Student: The target is an H-type lectin domain-containing protein from Rhodobacterales, with this sequence: MSDGYSFTAVRQGSAMLFNHHESGGEMWTGEGPREIRRYVEFGHTFIGNPAVHVSLGLIDSIASSNLRTDISAADVTKDGFTILFRTWGDSRLARIRADWLAIGPGYDPAIWALD

The starting design is a 65-residue minibinder: SSDRVVSEILYTETVKGKDGKEYKVKIRVRLLADDRLVITFSIDSNVPPKLEVEIKDGNIKIRIN

This is the structural model for those sequences.
């Protein structure tokens, strides 16, 4: 019977959620409630669901309108999570980059000590 | 091109997060020739705080929670 030992794994990264300035996408050209979902994979890193923190890293917005953003992590599992970004009103967003951090239970290092 | 930088402000703030920890944040604001603001952040920390950013009536407000 294995003891109650646990090992901590950390992963982090960045995701450019969209670039709608050149494409004419709805974050740049539209209005009202708009949403982007972006799945992030951890690979085979965690043996249980990690805690995930997401923040804005880059904001590219028209200067003349108000900025309205809501960013969060959703559907967190040991294999990945979804970045959920929303805006509304007359916001005109060209690009948004999210930065994220995941901390959770990892594999026993002895299991990965293969020759 | 439309991505030509017309002006740039770079500044540093020490901001207290909700965890009570202080963060040194470098903030870069670029105004592009086509009237866009590009704002980037560089935080001297292994665990980045959550950034809250508001642009209202032409003013940029940046808070770290």
């Amino acid at each position: 019977m294995s003891d109650g030992y646990s090992f901590t794994a950390v992963r982090q990264g960045s995701a450019m959620l969209f670039n709608h300035h050149e494409s004419g996408g709805e974050m740049w050209t539209g209005e009202g409630p708009r949403e982007i979902r972006r799945y992030v994979e951890f690979g085979h890193t965690f043996i249980g669901n990690p805690a995930v923190h997401v923040s804005l890293g880059l904001i590219d917005s028209i200067a003349s309108s108000n900025l309205r953003t809501d960013i969060s992590a959703a559907d967190v599992t040991k294999d990945g999570f979804t970045i959920l970004f929303r805006t509304w009103g007359d916001s005109r967003l060209a690009r948004i980059r999210a930065d994220w951090l995941a901390i959770g239970p990892g594999y026993d290092p002895a299991i990965w000590a293969l020759d | 091109s439309s991505d030509r930088v017309v002006s740039e402000i770079l500044y540093t703030e020490t901001v207290k997060g909700k965890d009570g920890k202080e963060y040194k944040v470098k903030i870069r604001v670029r105004l592009l020739a086509d009237d866009r603001l590009v704002i980037t952040f560089s935080i001297d920390s292994n665990v980045p705080p959550k950034l809250e950013v508001e642009i209202k009536d032409g003013n940029i407000k940046i808070r770290i929670n």

Where do the two meet?

Tutor: Every structure and outcome here is computed rather than measured, so effects on binding are at best plausible estimates. The binder's third strand, including residues 35 to 41, pairs through backbone hydrogen bonds with the target stretch from Gly57 to Ala63. Binder Arg36 lies against target His21, Trp28 and Ile62 and forms a salt bridge with Asp60. A binder loop then passes target Leu101, and the binder's fourth strand reaches target Ser55, Ile59, Asn66 and Leu67.

Student: Each design is compared with the best so far, the incumbent. What does the binder mutation I55L do?

Tutor: It ranks about the same, so the starting design stays. Ile55, in the fourth strand, rests against target Leu67 and shares a backbone hydrogen bond with it. Leucine only grazes target Ala63, Asn66 and Leu67, though its similar size and hydrophobicity may suffice.

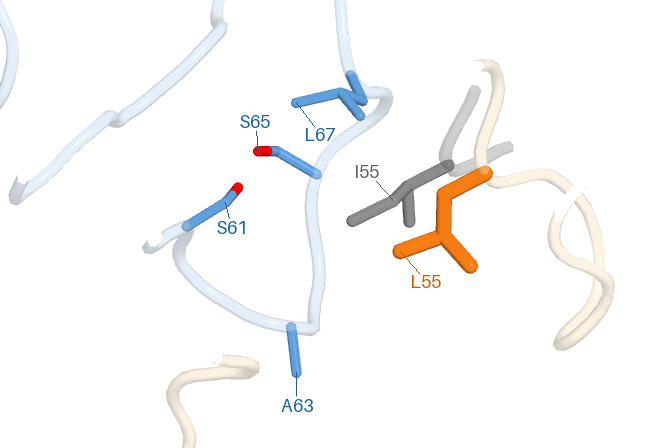
I55L is shown with the old side chain gray, the new one orange, and target Ser61, Ala63, Ser65 and Leu67 blue. Only one of the repeated predictions is pictured each time, with dashes for its possible hydrogen bonds; the text follows the consensus of the predictions, so the two can differ.

Student: What about L37I, in the third strand?

Tutor: It is predicted to be tolerated, without displacing the incumbent. Isoleucine keeps the backbone bond to target Ser61 and the contact with Ala63. Its extra packing against Ser61 brings no evident benefit.

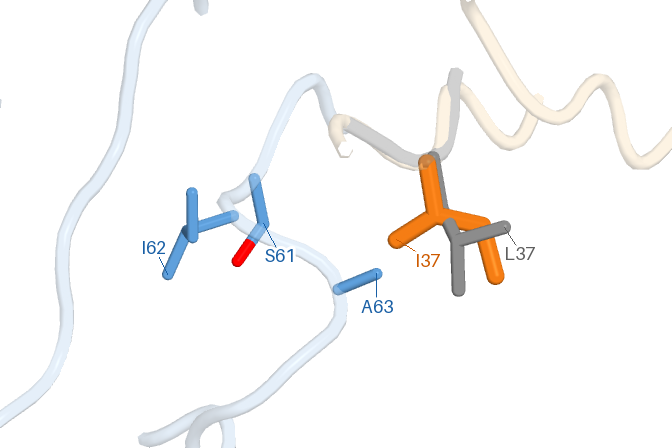
L37I appears beside target Ser61, Ile62 and Ala63.

Student: How does D35A/F41Y fare?

Tutor: It ranks worse. Binder Asp35 and Phe41 hold opposite ends of the strand pairing, at target Ala63 and Gly57, and Phe41 also leans on target Ile59. The mutant cannot be placed reliably, and neither mutation can be blamed alone.

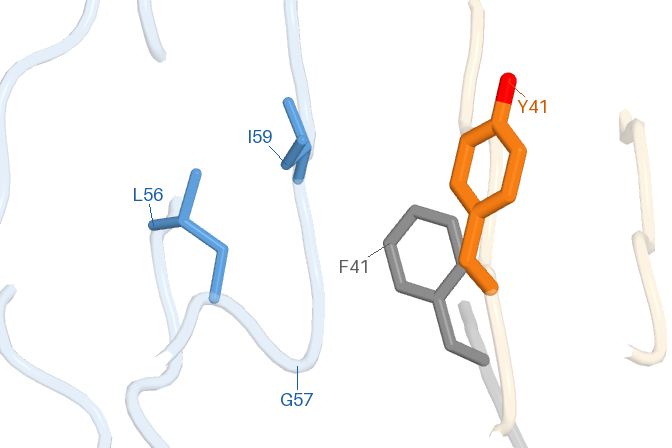
F41Y is laid onto the earlier design's pose, near target Leu56, Gly57 and Ile59.

Student: And E54D, in the fourth strand?

Tutor: The modelled interface improves, and this becomes the incumbent. Glu54 has no consistent target partner, while the shorter aspartate, with the same charge, just brushes target Leu67. So faint a contact does not explain the gain.

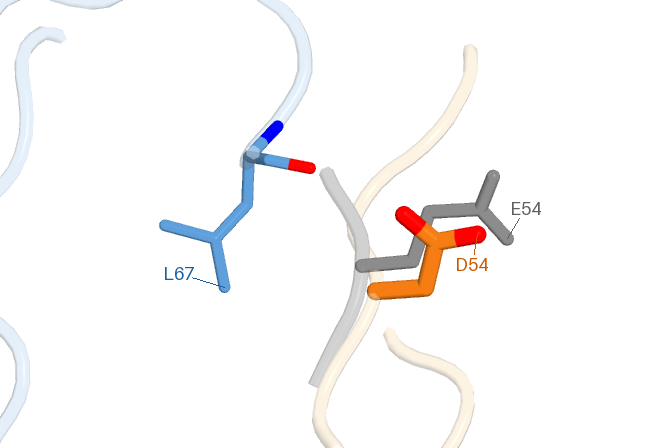
E54D is drawn with target Leu67.

Student: With Asp54 carried forward, what does I39L do?

Tutor: The ranking is essentially unchanged, so Ile39 stays. Either residue bonds to target Ile59 through the third strand's backbone, an interaction that need not depend on where the side chain branches.

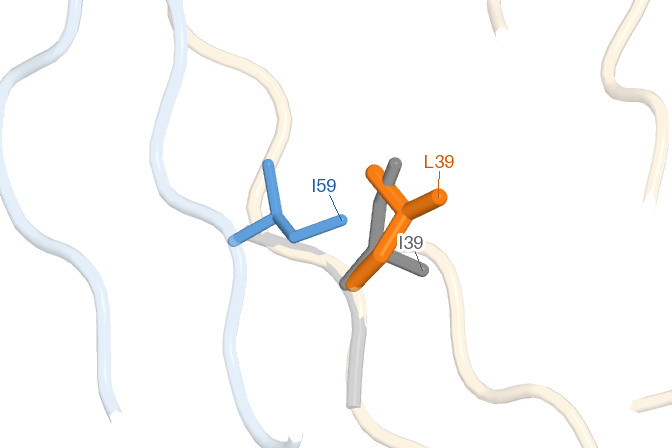
I39L is shown next to target Ile59.

Student: What happens with I39F/K56Y?

Tutor: That design is inferior by the score. Phe39 keeps the backbone bond and adds packing on target Ile59. Lys56 only skims target Asn66 in the incumbent, whereas Tyr56 lies against target Arg68. Hydrogen bonds to target Thr69 appear, but binder Val53 leaves target Leu67 and binder Glu52 approaches the similarly charged target Asp70. Those costs may outweigh the additions.

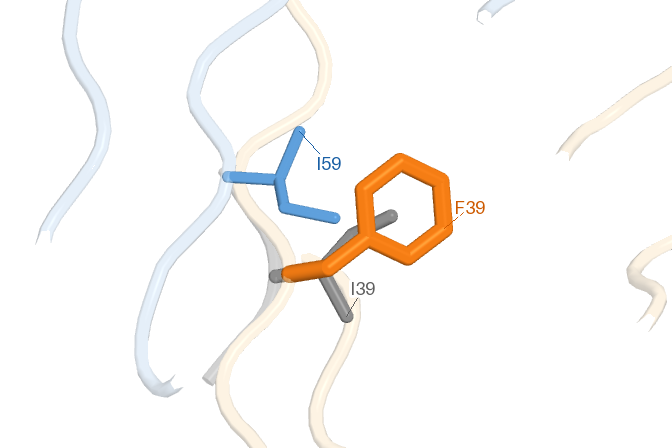
I39F is seen beside target Ile59.

Student: And I39Y by itself?

Tutor: It ranks worse. Tyrosine also keeps the backbone bond and presses on target Ile59, and again binder Val53 loses target Leu67. This suggests that an aromatic ring at position 39 disturbs the neighbouring strand's packing.

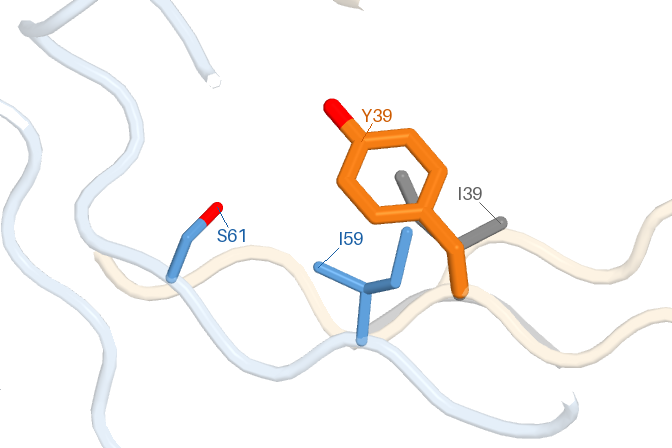
I39Y appears with target Ile59 and Ser61.

Student: What does P49H do, in the loop before the fourth strand?

Tutor: The modelled interface deteriorates. Pro49 lightly touches target Ser55, and histidine adds only a glancing contact with target His53, which binder Pro48 now also meets. The contacts do not explain the decline, though proline's rigidity may help shape the loop.

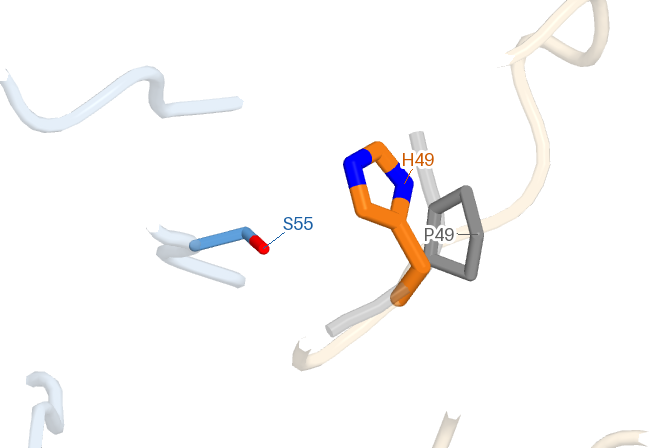
P49H is drawn near target Ser55.

Student: How about L51I, in the fourth strand?

Tutor: It comes out about level and is not adopted. Leu51 makes a backbone hydrogen bond to target Ser55, while isoleucine merely brushes target Ser55 and Leu56. Binder Phe41 also slips off target Ile59, at no apparent cost.

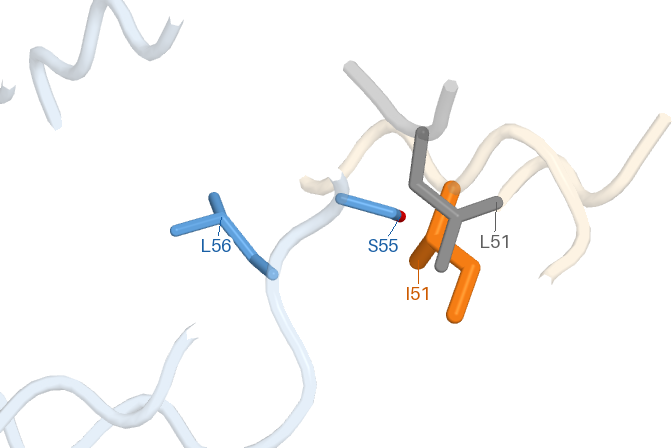
L51I is shown with target Ser55 and Leu56.

Student: What is the result of L37Y/P48N?

Tutor: The pair is predicted to be damaging. The binder sits differently, with Tyr37 against target Val10 and Gln12 instead of Ser61 and Ala63. Asn48 loses proline's slight touch on target Leu101. Either the added bulk or a looser loop could be responsible.

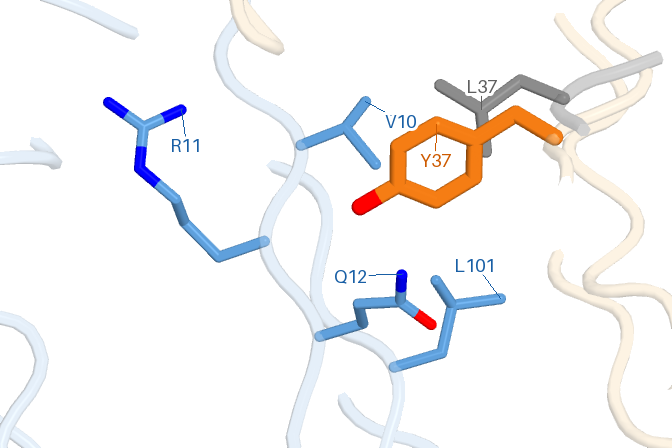
L37Y is shown with the old binder laid onto the new pose, near target Val10, Arg11, Gln12 and Leu101.

Student: And the loop mutation K50R?

Tutor: It is inferior by the score. Lys50 both packs against target Ile71 and hydrogen-bonds to its backbone. Arginine retains only the bond, and binder Val53 loses target Leu67. Since the charge is conserved, shape is the likelier cause.

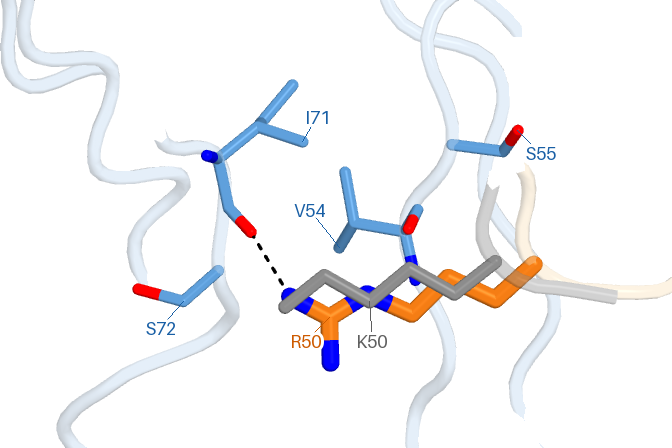
K50R appears among target Val54, Ser55, Ile71 and Ser72.

Student: What does D35M do?

Tutor: It ranks far worse. Asp35 pairs with target Ala63 through its backbone, yet with methionine the binder has no dependable placement, as with D35A/F41Y. The contacts leave this unexplained; perhaps aspartate stabilizes the turn leading into the third strand.

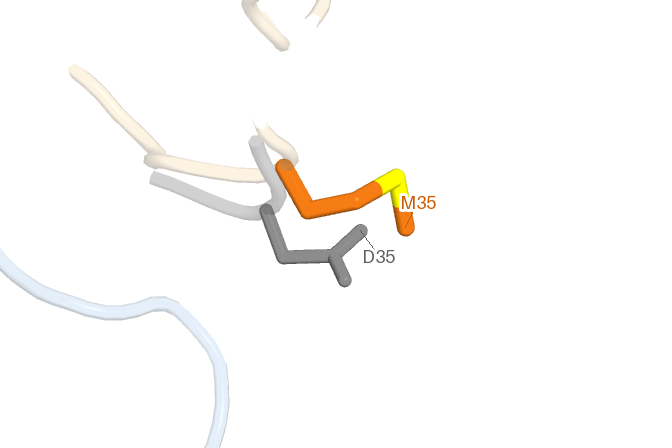
D35M is laid onto the earlier design's pose, with no target residue close enough to draw.

Student: How does L51Y compare?

Tutor: It is predicted to be tolerated, and the incumbent stands. Tyrosine trades the backbone bond to target Ser55 for packing against it, while binder Phe41 loses target Ile59. Position 51 seems to accept several hydrophobic shapes.

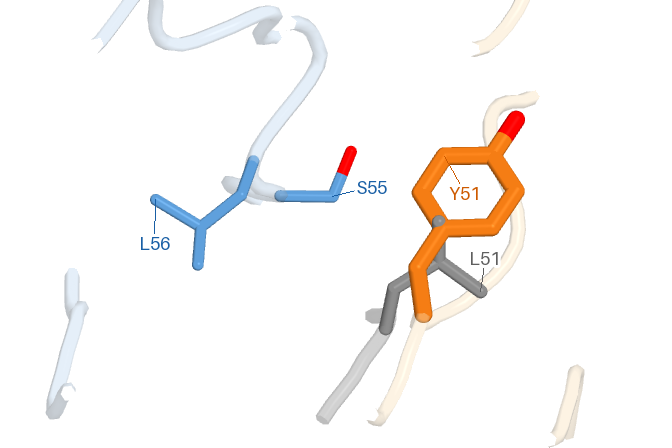
L51Y is seen beside target Ser55 and Leu56.

Student: What about E52N/K56E, both in the fourth strand?

Tutor: This design is superior by the score and becomes the incumbent. Glu52 has no stable contact, but Asn52 hydrogen-bonds to target Thr69 and the backbone of Ile71, and rests against Asp70. Glu56 replaces lysine's faint touch on target Asn66 with a salt bridge to target Arg68. Binder Leu51 and Val53 gain backbone bonds to target Leu56 and Thr69, and binder Val47 meets target His53, although binder Asp34 loses its bond to target His21. Removing an acid near Asp70 and adding one near Arg68 both plausibly help, but their shares cannot be separated.

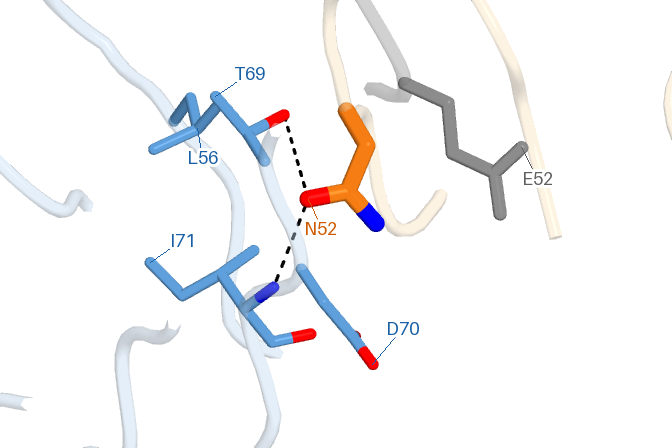
E52N is drawn with target Leu56, Thr69, Asp70 and Ile71.

Student: On that incumbent, what does E56R do?

Tutor: The modelled interface deteriorates sharply. The salt bridge to target Arg68 disappears, and Arg56 hardly reaches target Asn66. Binder Asn52 also loses its bond to target Thr69, and a backbone bond from binder Phe41 to target Gly57 does not compensate. This supports a preference for negative charge opposite Arg68.

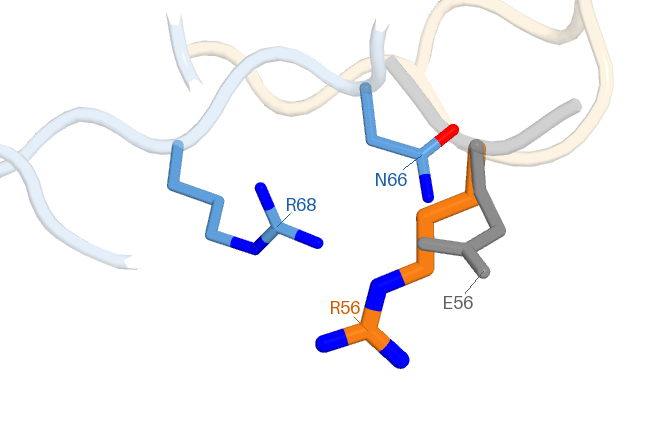
E56R is shown near target Asn66 and Arg68.

Student: And R36W, in the third strand?

Tutor: It is predicted to be severely damaging. Arg36 fits against target His21, Trp28, Ser61 and Ile62 and pairs its charge with Asp60, despite the nearby target Arg95. With tryptophan, no convincing arrangement emerges. A rigid, neutral ring cannot form that salt bridge and probably fits the space poorly.

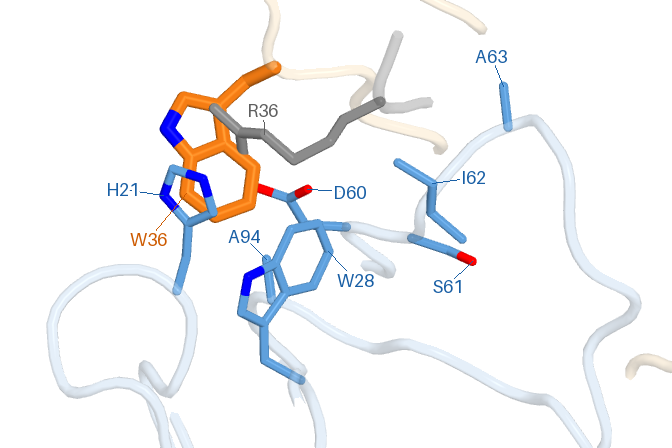
R36W is laid onto the earlier design's pose, among target residues including His21, Trp28, Asp60 and Ile62.

Student: What happens with I55Y?

Tutor: It ranks far worse. Tyrosine preserves isoleucine's backbone bond and packing with target Leu67, but binder Asn52 loses its bond to target Thr69 and binder Glu56 its bridge to target Arg68. The larger ring may shift the strand, and new contacts with target Gly57 and Ser72 do not make up for it.

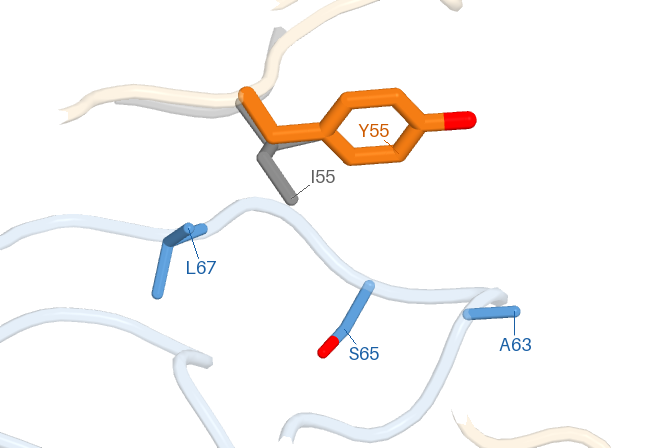
I55Y appears beside target Ala63, Ser65 and Leu67.

Student: How does I39L fare on the current incumbent?

Tutor: Here it is predicted to be advantageous, and it is carried forward. Leucine makes the same backbone bond to target Ile59 as isoleucine, so the contacts offer no explanation. The mutation is neutral without E52N/K56E, which suggests that its value depends on the surrounding sequence.

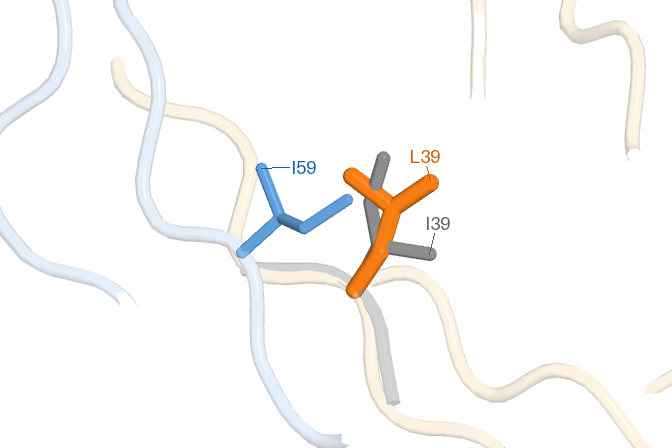
I39L is drawn alongside target Ile59.

Student: And I55S?

Tutor: That design is inferior by the score. Serine keeps the backbone bonds to target Leu67 and Arg68, still touches Leu67 and adds a hydrogen bond to its backbone. However, binder Val53 loses its packing there. A small polar residue probably supports this hydrophobic patch less well.

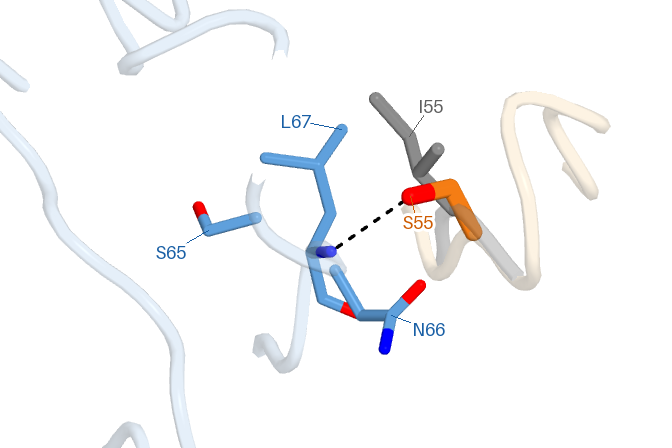
I55S is shown with target Ser65, Asn66 and Leu67.

Student: Which design is best overall?

Tutor: The one carrying I39L/E52N/E54D/K56E. It ranks far better than the start, and its interface is predicted with confidence. Its sequence is: SSDRVVSEILYTETVKGKDGKEYKVKIRVRLLADDRLVLTFSIDSNVPPKLNVDIEDGNIKIRIN

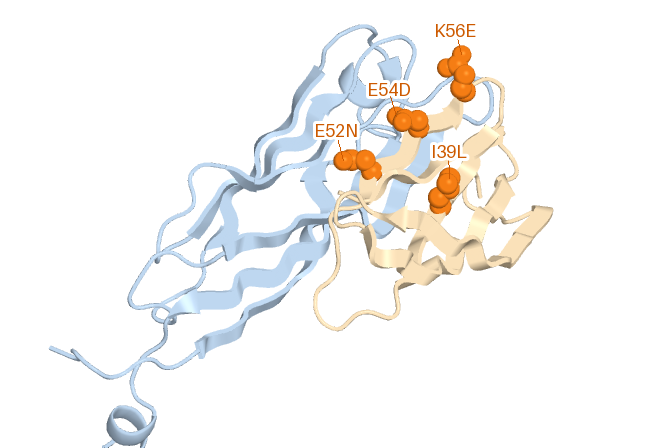
The whole final complex has the target pale blue, the binder pale orange, and the side chains that differ from the start as orange spheres.

Student: What does this target want from a binder?

Tutor: The predictions favor two strands held by backbone hydrogen bonds. Binder residues 35, 37 and 39 pair with target Ala63, Ser61 and Ile59, while binder residues 51, 53 and 55 bond to target Leu56, Thr69 and Leu67. Packing accompanies this, with binder Val38 and Thr40 on target Leu58, binder Phe41 and Val53 on target Ile59, and binder Val53 and Ile55 on target Leu67.

Among polar residues, they favor binder Arg36 against target Asp60, and binder Glu56 against target Arg68 together with a neutral Asn52 beside target Thr69 and Asp70. Medium aliphatic side chains suit binder positions 37, 39 and 55, with leucine preferred at 39 in the final setting, while position 51 is more permissive. Binder Lys50 is worth keeping against target Ile71, as are the binder's Asp35, Pro49 and Asp54, though their contacts say little about why.

The predictions disfavor aromatic rings at binder positions 36, 39 and 55, serine at 55 and arginine at 56. They also caution against adding a local contact at the expense of binder Val53's packing on target Leu67, a loss shared by several lower-ranking designs.